# Shaping a minibinder for stage II sporulation protein AA

A tyrosine in a loop supplies the only aromatic ring at this site on stage II sporulation protein AA, the anti-sigma F factor antagonist from Lachnospiraceae. Much of the remaining site is helical, mixing hydrophobic side chains with serines, threonines and arginines.

The target sequence: MVITKSLNGTEETFKVEGRLDTLAAPALLDELEQMDDHVDSVVFDFSELEYISSMGLRALVIASKKVNGALVIKNVSPRIMSILSTTGLDNTIRIE

The starting minibinder, 64 residues long: GREELRRLVNRLYRRSPAGRERFLDRLLDRLDAAGVPVNDPSGEAAFARIFRQVMAEIEAELDN

Backbone model:
């Protein structure tokens, strides 16, 4: 898994590429814990995300709680969207 | 299928947003413990079984 960060004002975008699985989820959460204090909203760019496990789904829940719901997921493929919708995460996390 | 499961989650959310949060946490714990491949059609039956089990538990807790 590759994570690319970019900051625009107070919004930080994490582009997640490859597989967000049990091995990768801690790395994403570590990046969220290391965010600059002035960041107040987060974007996950899933345009290159190929796979998400149950631990990956848990990382999204934890991330949303860490930013007090100021999280949006963008560029979700139909396959990943199906997983998010059947777990109900699309009722909790904004998906564009 | 998926549509039925979505209806159950939406019903729980309308009844109790906090209950839906407990449902999601417990569901993910059990899917991970059982090694269910949520990305793959081969895991659909196991996912649905665990989903309904956890839903029934949460609903019973809300009834009390």
């Amino acid at each position: 898994m590759v994570i690319t960060k970019s900051l625009n004002g107070t919004e930080e975008t994490f582009k997640v590429e490859g597989r967000l699985d049990t091995l990768a989820a801690p790395a994403l959460l570590d990046e969220l814990e290391q965010m600059d204090d002035h960041v107040d909203s987060v974007v996950f760019d899933f345009s290159e995300l190929e796979y998400i496990s149950s631990m990956g789904l848990r990382a999204l829940v934890i991330a949303s709680k860490k930013v007090n719901g100021a999280l949006v997921i963008k560029n979700v493929s139909p396959r990943i969207m199906s997983i998010l919708s059947t777990t109900g995460l699309d009722n909790t996390i904004r998906i564009e | 299928g998926r549509e039925e499961l979505r209806r159950l989650v939406n019903r729980l959310y309308r009844r109790s947003p906090a209950g839906r949060e407990r449902f999601l946490d417990r569901l993910l714990d059990r899917l991970d413990a059982a090694g269910v491949p949520v990305n793959d059609p081969s895991g659909e039956a196991a996912f649905a079984r665990i989903f309904r089990q956890v839903m029934a538990e949460i609903e019973a807790e809300l009834d009390n």

All structures here are computed, and every change in binding is a prediction rather than a measurement. Each mutant is made from the running best and compared with it, and substitutions are always in the binder.

At the start, binder helix 1 lies along target Ser82, Ser85, Thr86 and Asn91. Helix 2 brings leucines to a hydrophobic patch and acidic residues to target Arg58 and Lys65. A loop reaches target Tyr51 and Arg79, and helix 3 rests on target Thr86 and Thr87.

## Helix 2 and the loop that follows

What happens when leucine 24 goes to isoleucine, aspartate 32 to serine and valine 38 to leucine?

Prediction: The mutant scores about level with the starting design, which stays the running best. In helix 2, Ile24 keeps target Leu89 but loses Val61, while Ser32 trades target Met55 for hydrogen bonding to Ser54. In the loop, Leu38 reaches beyond target Ser53 to Ser54, Leu57 and Ile83. Gains and losses may cancel.

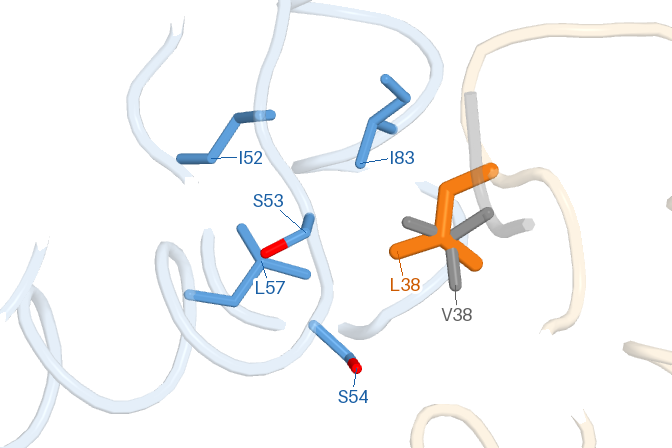
Valine 38 to leucine, with the old side chain in gray, the new one in orange, and target residues including Ser53, Ser54, Leu57 and Ile83 in blue. The close-ups each come from a single predicted structure, whose polar contacts are dashed; the description keeps to bonds found in a majority of the models.

How does asparagine 39 to aspartate fare in the loop?

Prediction: It scores far above the starting design and becomes the running best. Asn39 lay against target Tyr51 and Ile83, with backbone-mediated hydrogen bonds to Ile52 and Arg79. Of these partners, Asp39 keeps Ile83 and now forms a salt bridge with Arg79. Adding a complementary charge with almost no change in shape probably explains the gain.

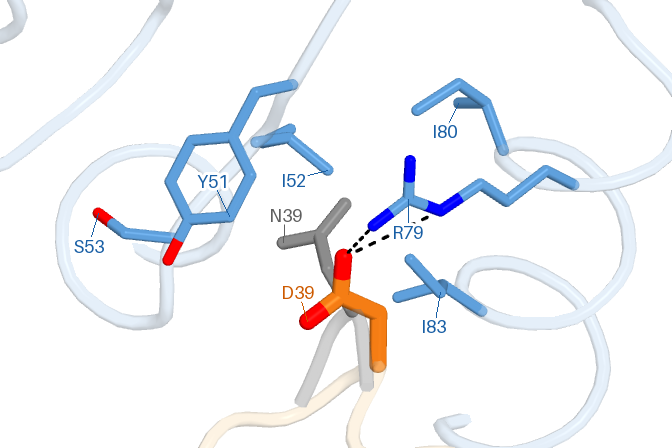
Asparagine 39 to aspartate, with target Tyr51, Ile52, Arg79 and Ile83.

What about glutamate 21 to leucine, early in helix 2?

Prediction: This is expected to hurt badly. Glu21 formed a salt bridge with target Lys65, which leucine cannot do. The mutant cannot be placed reliably on the target, so blaming the lost charge pair is an inference.

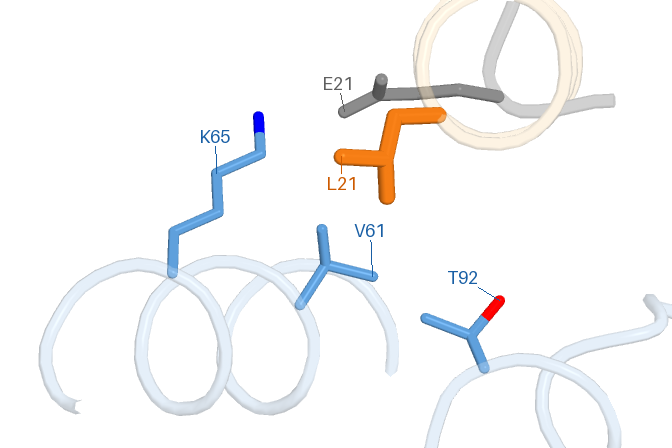
Glutamate 21 to leucine, with target Val61, Lys65 and Thr92.

Back in the loop, what does aspartate 39 to isoleucine do?

Prediction: It scores far below the running best. Ile39 sits against target Tyr51, Arg79 and Ile83, but the salt bridge is gone, and helix 1 loses contact with target Gly88 and Thr92. Hydrophobic contact seems a poor substitute for charge here.

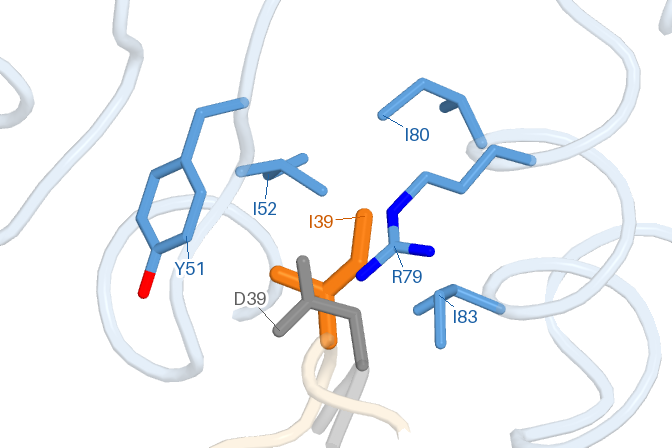
Aspartate 39 to isoleucine, with target Tyr51, Arg79 and Ile83.

## Polar contacts on helices 1 and 2

Does asparagine 10 to serine, in helix 1, make a difference?

Prediction: The substitution is expected to hurt. Asn10 hydrogen-bonded to target Asn91, which Ser10 only grazes, and binder Tyr13 loses target Thr92. Serine is polar too, but probably too short to span the gap.

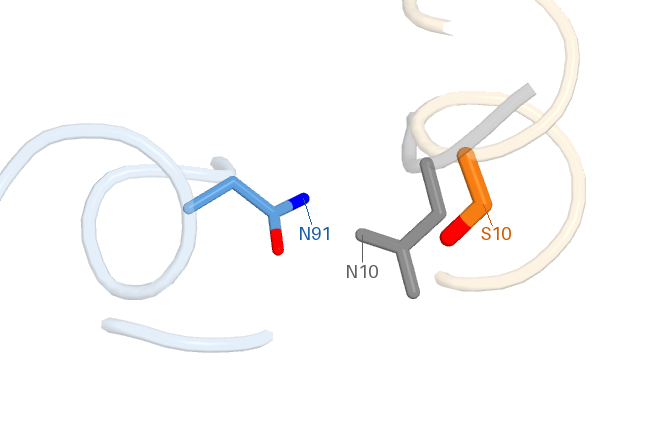
Asparagine 10 to serine, with target Asn91.

Where does aspartate 29 to serine, in helix 2, leave the design?

Prediction: It scores below the running best. A salt bridge to target Arg58 becomes a hydrogen bond. Binder Asp25 picks up a salt bridge and a backbone hydrogen bond to that arginine, apparently without making up for the missing charge.

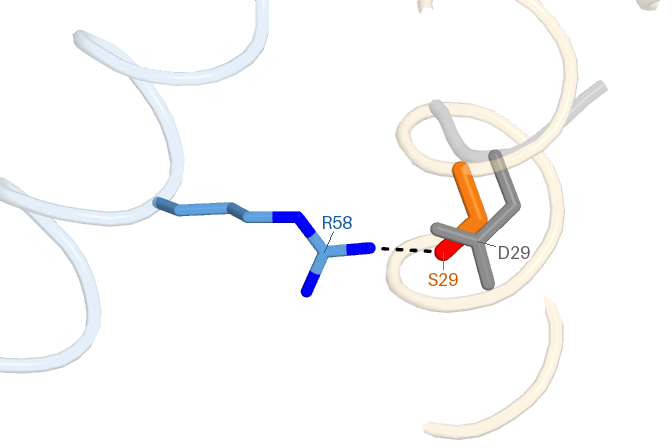
Aspartate 29 to serine, with target Arg58.

## The hydrophobic patch and its rim

What follows from valine 38 to histidine in the loop?

Prediction: The mutant scores far below the running best. Val38 nestled among target Ser53, Ser54, Leu57 and Ile83, and with histidine no dependable bound arrangement emerges. Leucine was tolerated here alongside other substitutions, so the ring's polarity or shape may matter more than added size alone.

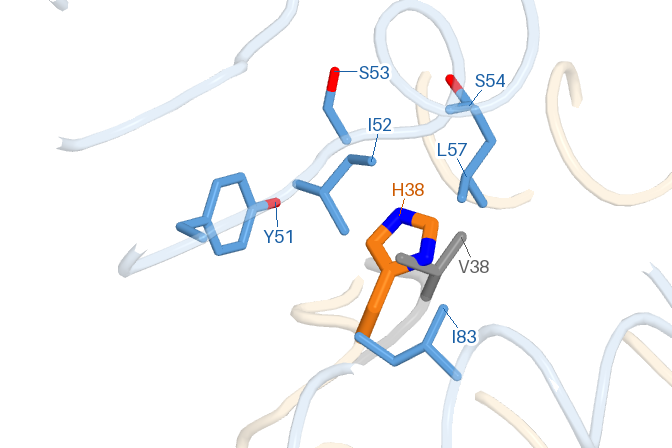
Valine 38 to histidine, with target Ser53, Ser54, Leu57 and Ile83.

How do asparagine 10 to leucine, leucine 24 to tyrosine and phenylalanine 47 to tyrosine, one in each helix, fare together?

Prediction: They are expected to hurt greatly. Asn10 hydrogen-bonded to target Asn91, Leu24 touched target Thr87 and Leu89, and Phe47 met target Thr86. The mutant's placement is too uncertain to yield contacts. A lost hydrogen bond or crowding by the tyrosines could contribute, but no substitution can be singled out.

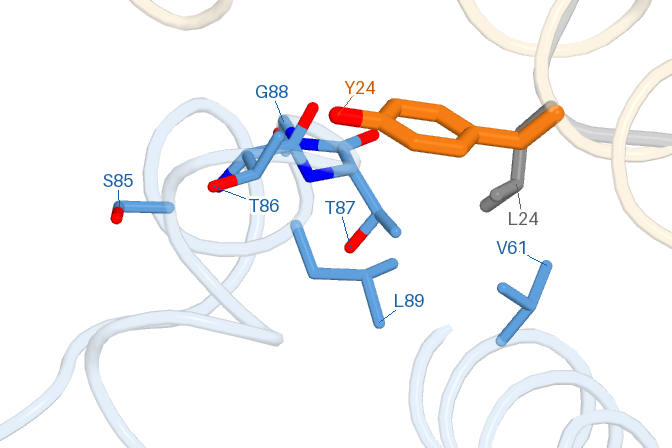
Leucine 24 to tyrosine, with the mutant laid onto the earlier design's pose beside target Val61, Thr87 and Leu89.

And arginine 20 to tyrosine, near the start of helix 2?

Prediction: This scores far above the running best and is carried forward with Asp39. Arg20 touched target Gly88 and hydrogen-bonded to Thr92. Tyr20 lays its ring against target Thr87, Gly88 and Thr92 and hydrogen-bonds to the backbone of Thr87, Gly88 and Leu89. A rigid ring tipped with a hydroxyl plausibly fits this stretch of backbone better than a flexible arginine. Elsewhere, binder Asp25 gains a salt bridge to target Arg58, while binder Glu21 loses its own to target Lys65.

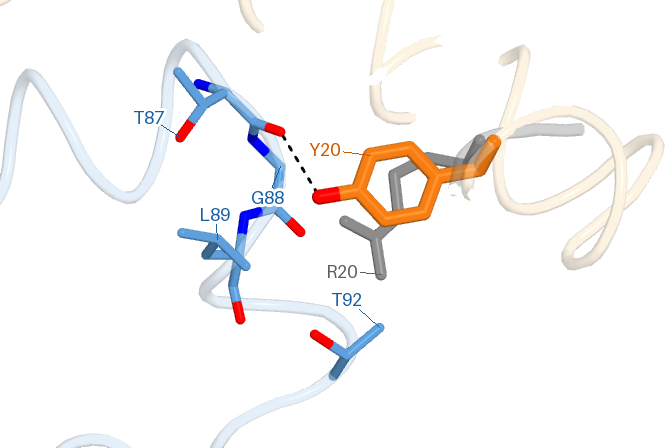
Arginine 20 to tyrosine, with target Thr87, Gly88, Leu89 and Thr92.

## Around target Thr86 and Tyr51

What comes of arginine 2 to histidine and valine 9 to threonine in helix 1, plus aspartate 39 to tryptophan in the loop?

Prediction: The combination scores below the running best. His2 keeps contact with target Thr86, and Thr9 hydrogen-bonds to that residue's backbone while losing target Gly88. Trp39 leans on target Arg79 and Ile83, without the salt bridge or the backbone-mediated hydrogen bonds that Asp39 makes in the running best. That fits a preference for an acid at 39, though the effects cannot be separated.

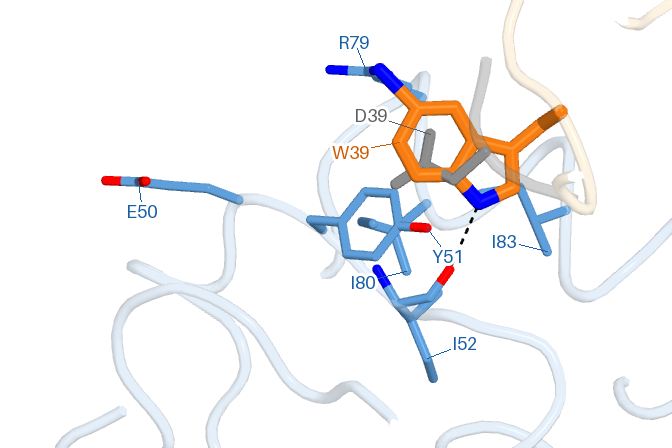
Aspartate 39 to tryptophan, with target Tyr51, Ile52, Arg79 and Ile83.

What if valine 9 goes to aspartate, with phenylalanine 47 to tyrosine and phenylalanine 51 to glutamine in helix 3?

Prediction: These are expected to hurt severely. Val9 rested on target Thr87 and Gly88, and both phenylalanines on target Thr86. No trustworthy complex is obtained for the mutant. Each substitution adds polarity to a hydrophobic position, which could disturb the interface or the binder's own fold.

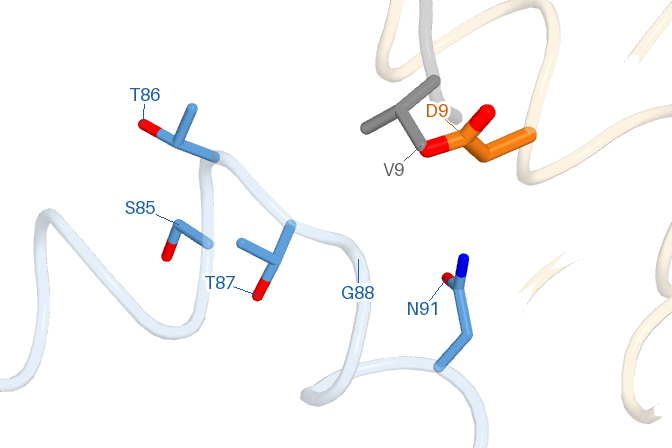
Valine 9 to aspartate, with target Thr86, Thr87 and Gly88.

How does the design take leucine 5 to phenylalanine and tyrosine 13 to arginine in helix 1, with aspartate 40 to tyrosine in the loop?

Prediction: It scores far below the running best. Phe5 stays on target Thr86, and Tyr40 joins it there. Arg13 gives up target Asn91 and Thr92 to hydrogen-bond to the Gly88 backbone, while binder Tyr20 loses its bonds to target Gly88 and Leu89. The arginine may be competing with Tyr20. New contacts, including a salt bridge from binder Arg6 to target Asp90, do not appear to compensate.

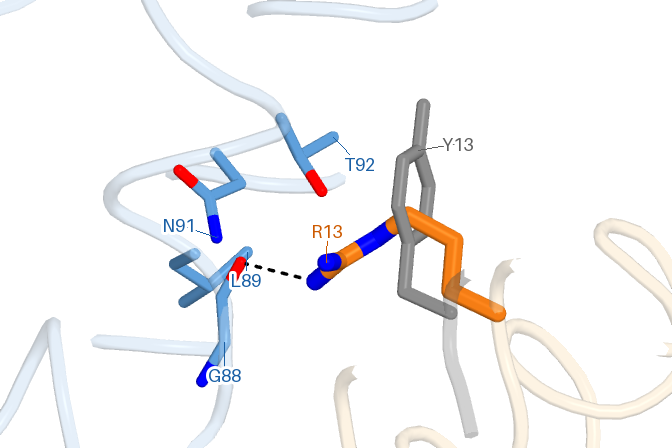
Tyrosine 13 to arginine, with target Gly88, Leu89, Asn91 and Thr92.

What does aspartate 40 to glutamate do alone?

Prediction: Predicted binding is essentially unchanged, and the running best stands. Asp40 only brushed target Arg79, and the longer Glu40 makes similarly faint contact with target Tyr51.

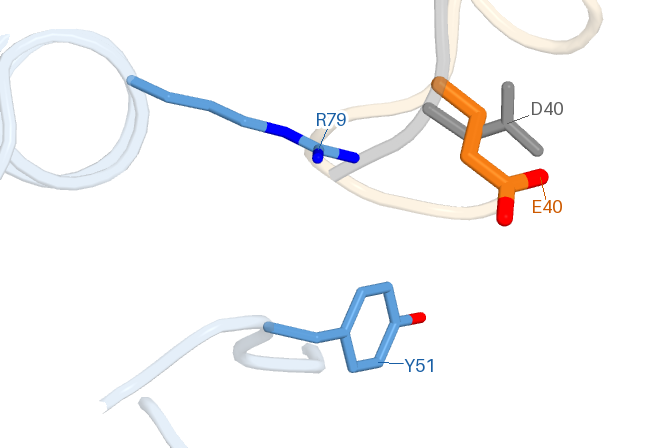
Aspartate 40 to glutamate, with target Tyr51 and Arg79.

What about aspartate 40 to glutamate with phenylalanine 51 to leucine and methionine 55 to valine, both in helix 3?

Prediction: This set is expected to help, and all three substitutions enter the running best. Glu40 now lies against target Tyr51 and hydrogen-bonds to it. Binder Leu51 largely withdraws from target Thr86, and binder position 55 has no lasting target contact before or after. Binder Leu24, Asp32 and Phe47 gain target Val61, Met55 and Thr87 respectively, while helix 1 sheds some contacts. Since Glu40 alone was neutral, the smaller helix 3 residues may let the binder settle differently.

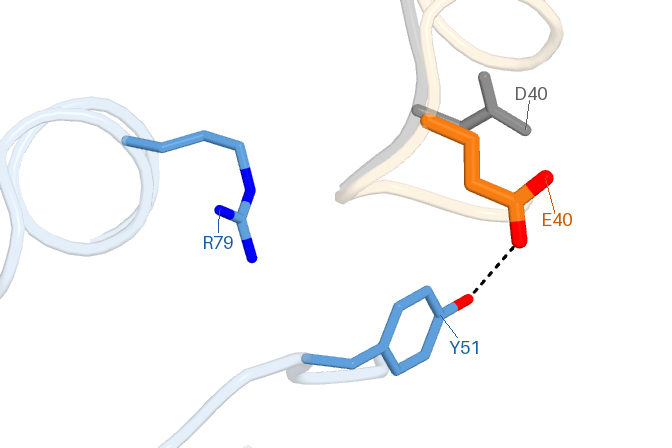
Aspartate 40 to glutamate in the triple mutant, with target Tyr51 and Arg79.

## Along the helical faces

What is the effect of arginine 6 to lysine in helix 1, with leucine 28 to tyrosine and aspartate 32 to glutamine in helix 2?

Prediction: The mutant scores far below the running best. Lys6 and Gln32 keep their predecessors' partners, while Tyr28 holds target Leu57 and Arg58 but loses Ser54. Despite some gains elsewhere, binder Tyr20 no longer nestles against target Thr87 and Thr92, and binder Leu24 leaves target Val61. The bulky ring may displace helix 2, though no mutant isolates it.

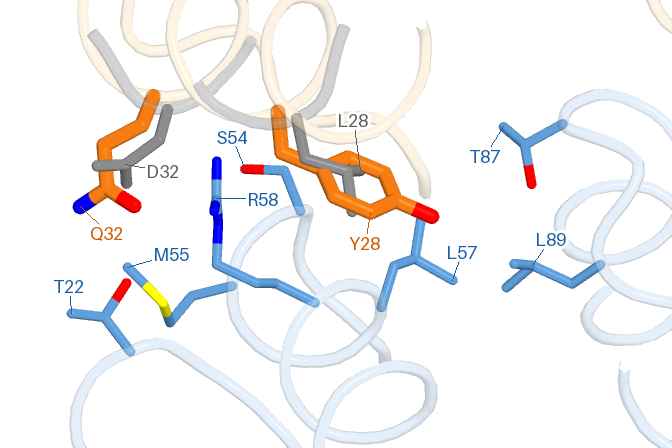
Leucine 28 to tyrosine and aspartate 32 to glutamine, with target Ser54, Met55, Leu57 and Arg58.

How does phenylalanine 23 to isoleucine fare in helix 2?

Prediction: It is expected to hurt a great deal. Phe23 only skimmed target Thr87, and Ile23 has no consistent target contact. So small a difference does not explain the result; the ring may instead support the binder's fold.

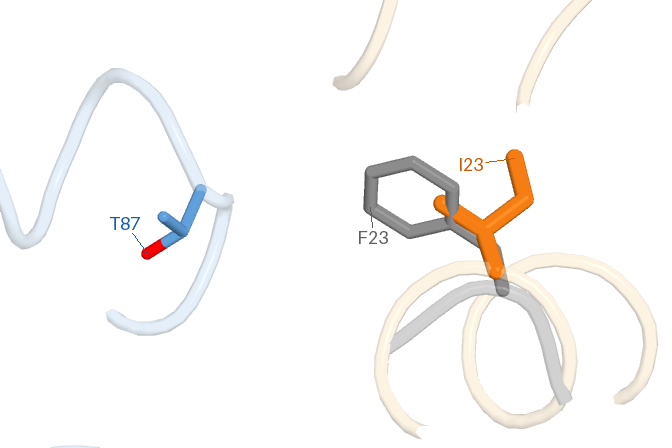
Phenylalanine 23 to isoleucine, with target Thr87.

What does leucine 5 to isoleucine do in helix 1?

Prediction: It scores on a par with the running best and is not carried forward. Both side chains rest on target Thr86, which seems indifferent to where they branch.

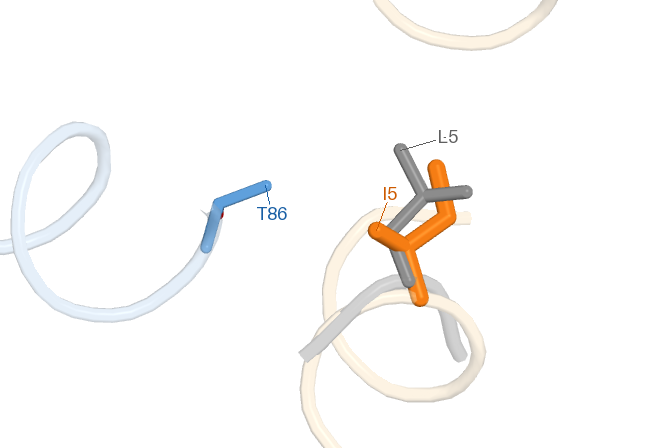
Leucine 5 to isoleucine, with target Thr86.

## What this target wants

The best design overall: GREELRRLVNRLYRRSPAGYERFLDRLLDRLDAAGVPVDEPSGEAAFARILRQVVAEIEAELDN

It carries arginine 20 to tyrosine, asparagine 39 to aspartate, aspartate 40 to glutamate, phenylalanine 51 to leucine and methionine 55 to valine. It scores far above the start, and its interface is modelled with confidence.

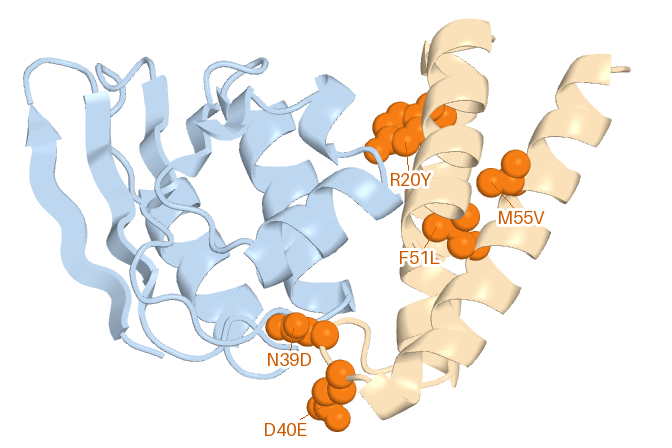
The whole final complex, with the target in pale blue, the binder in pale orange and side chains that differ from the start as orange spheres.

The predictions most clearly favor aspartate at binder position 39, paired with target Arg79, and tyrosine at 20, bonded to the target backbone from Thr87 to Leu89. They also favor keeping an acid at 29 for target Arg58, asparagine at 10 for target Asn91, and an aliphatic residue at 38. Glutamate at 40, facing target Tyr51, is favored only in company with the smaller residues at binder positions 51 and 55.

Binder Glu21 and Phe23 look worth keeping, although neither has a firm target contact in the best design. With less certainty, because the evidence comes from combined substitutions, the predictions favor aliphatic residues at 24 and 28 against the hydrophobic patch, nonpolar ones at 9 and 47, and tyrosine at 13.

They argue against swapping the acids at 21 and 39 for hydrophobic residues, shortening 10 or 29 to serine, and placing histidine at 38 or isoleucine at 23. More tentatively, they disfavor bulky rings at 24 and 28 and any substitution that loosens the hold of binder Tyr20.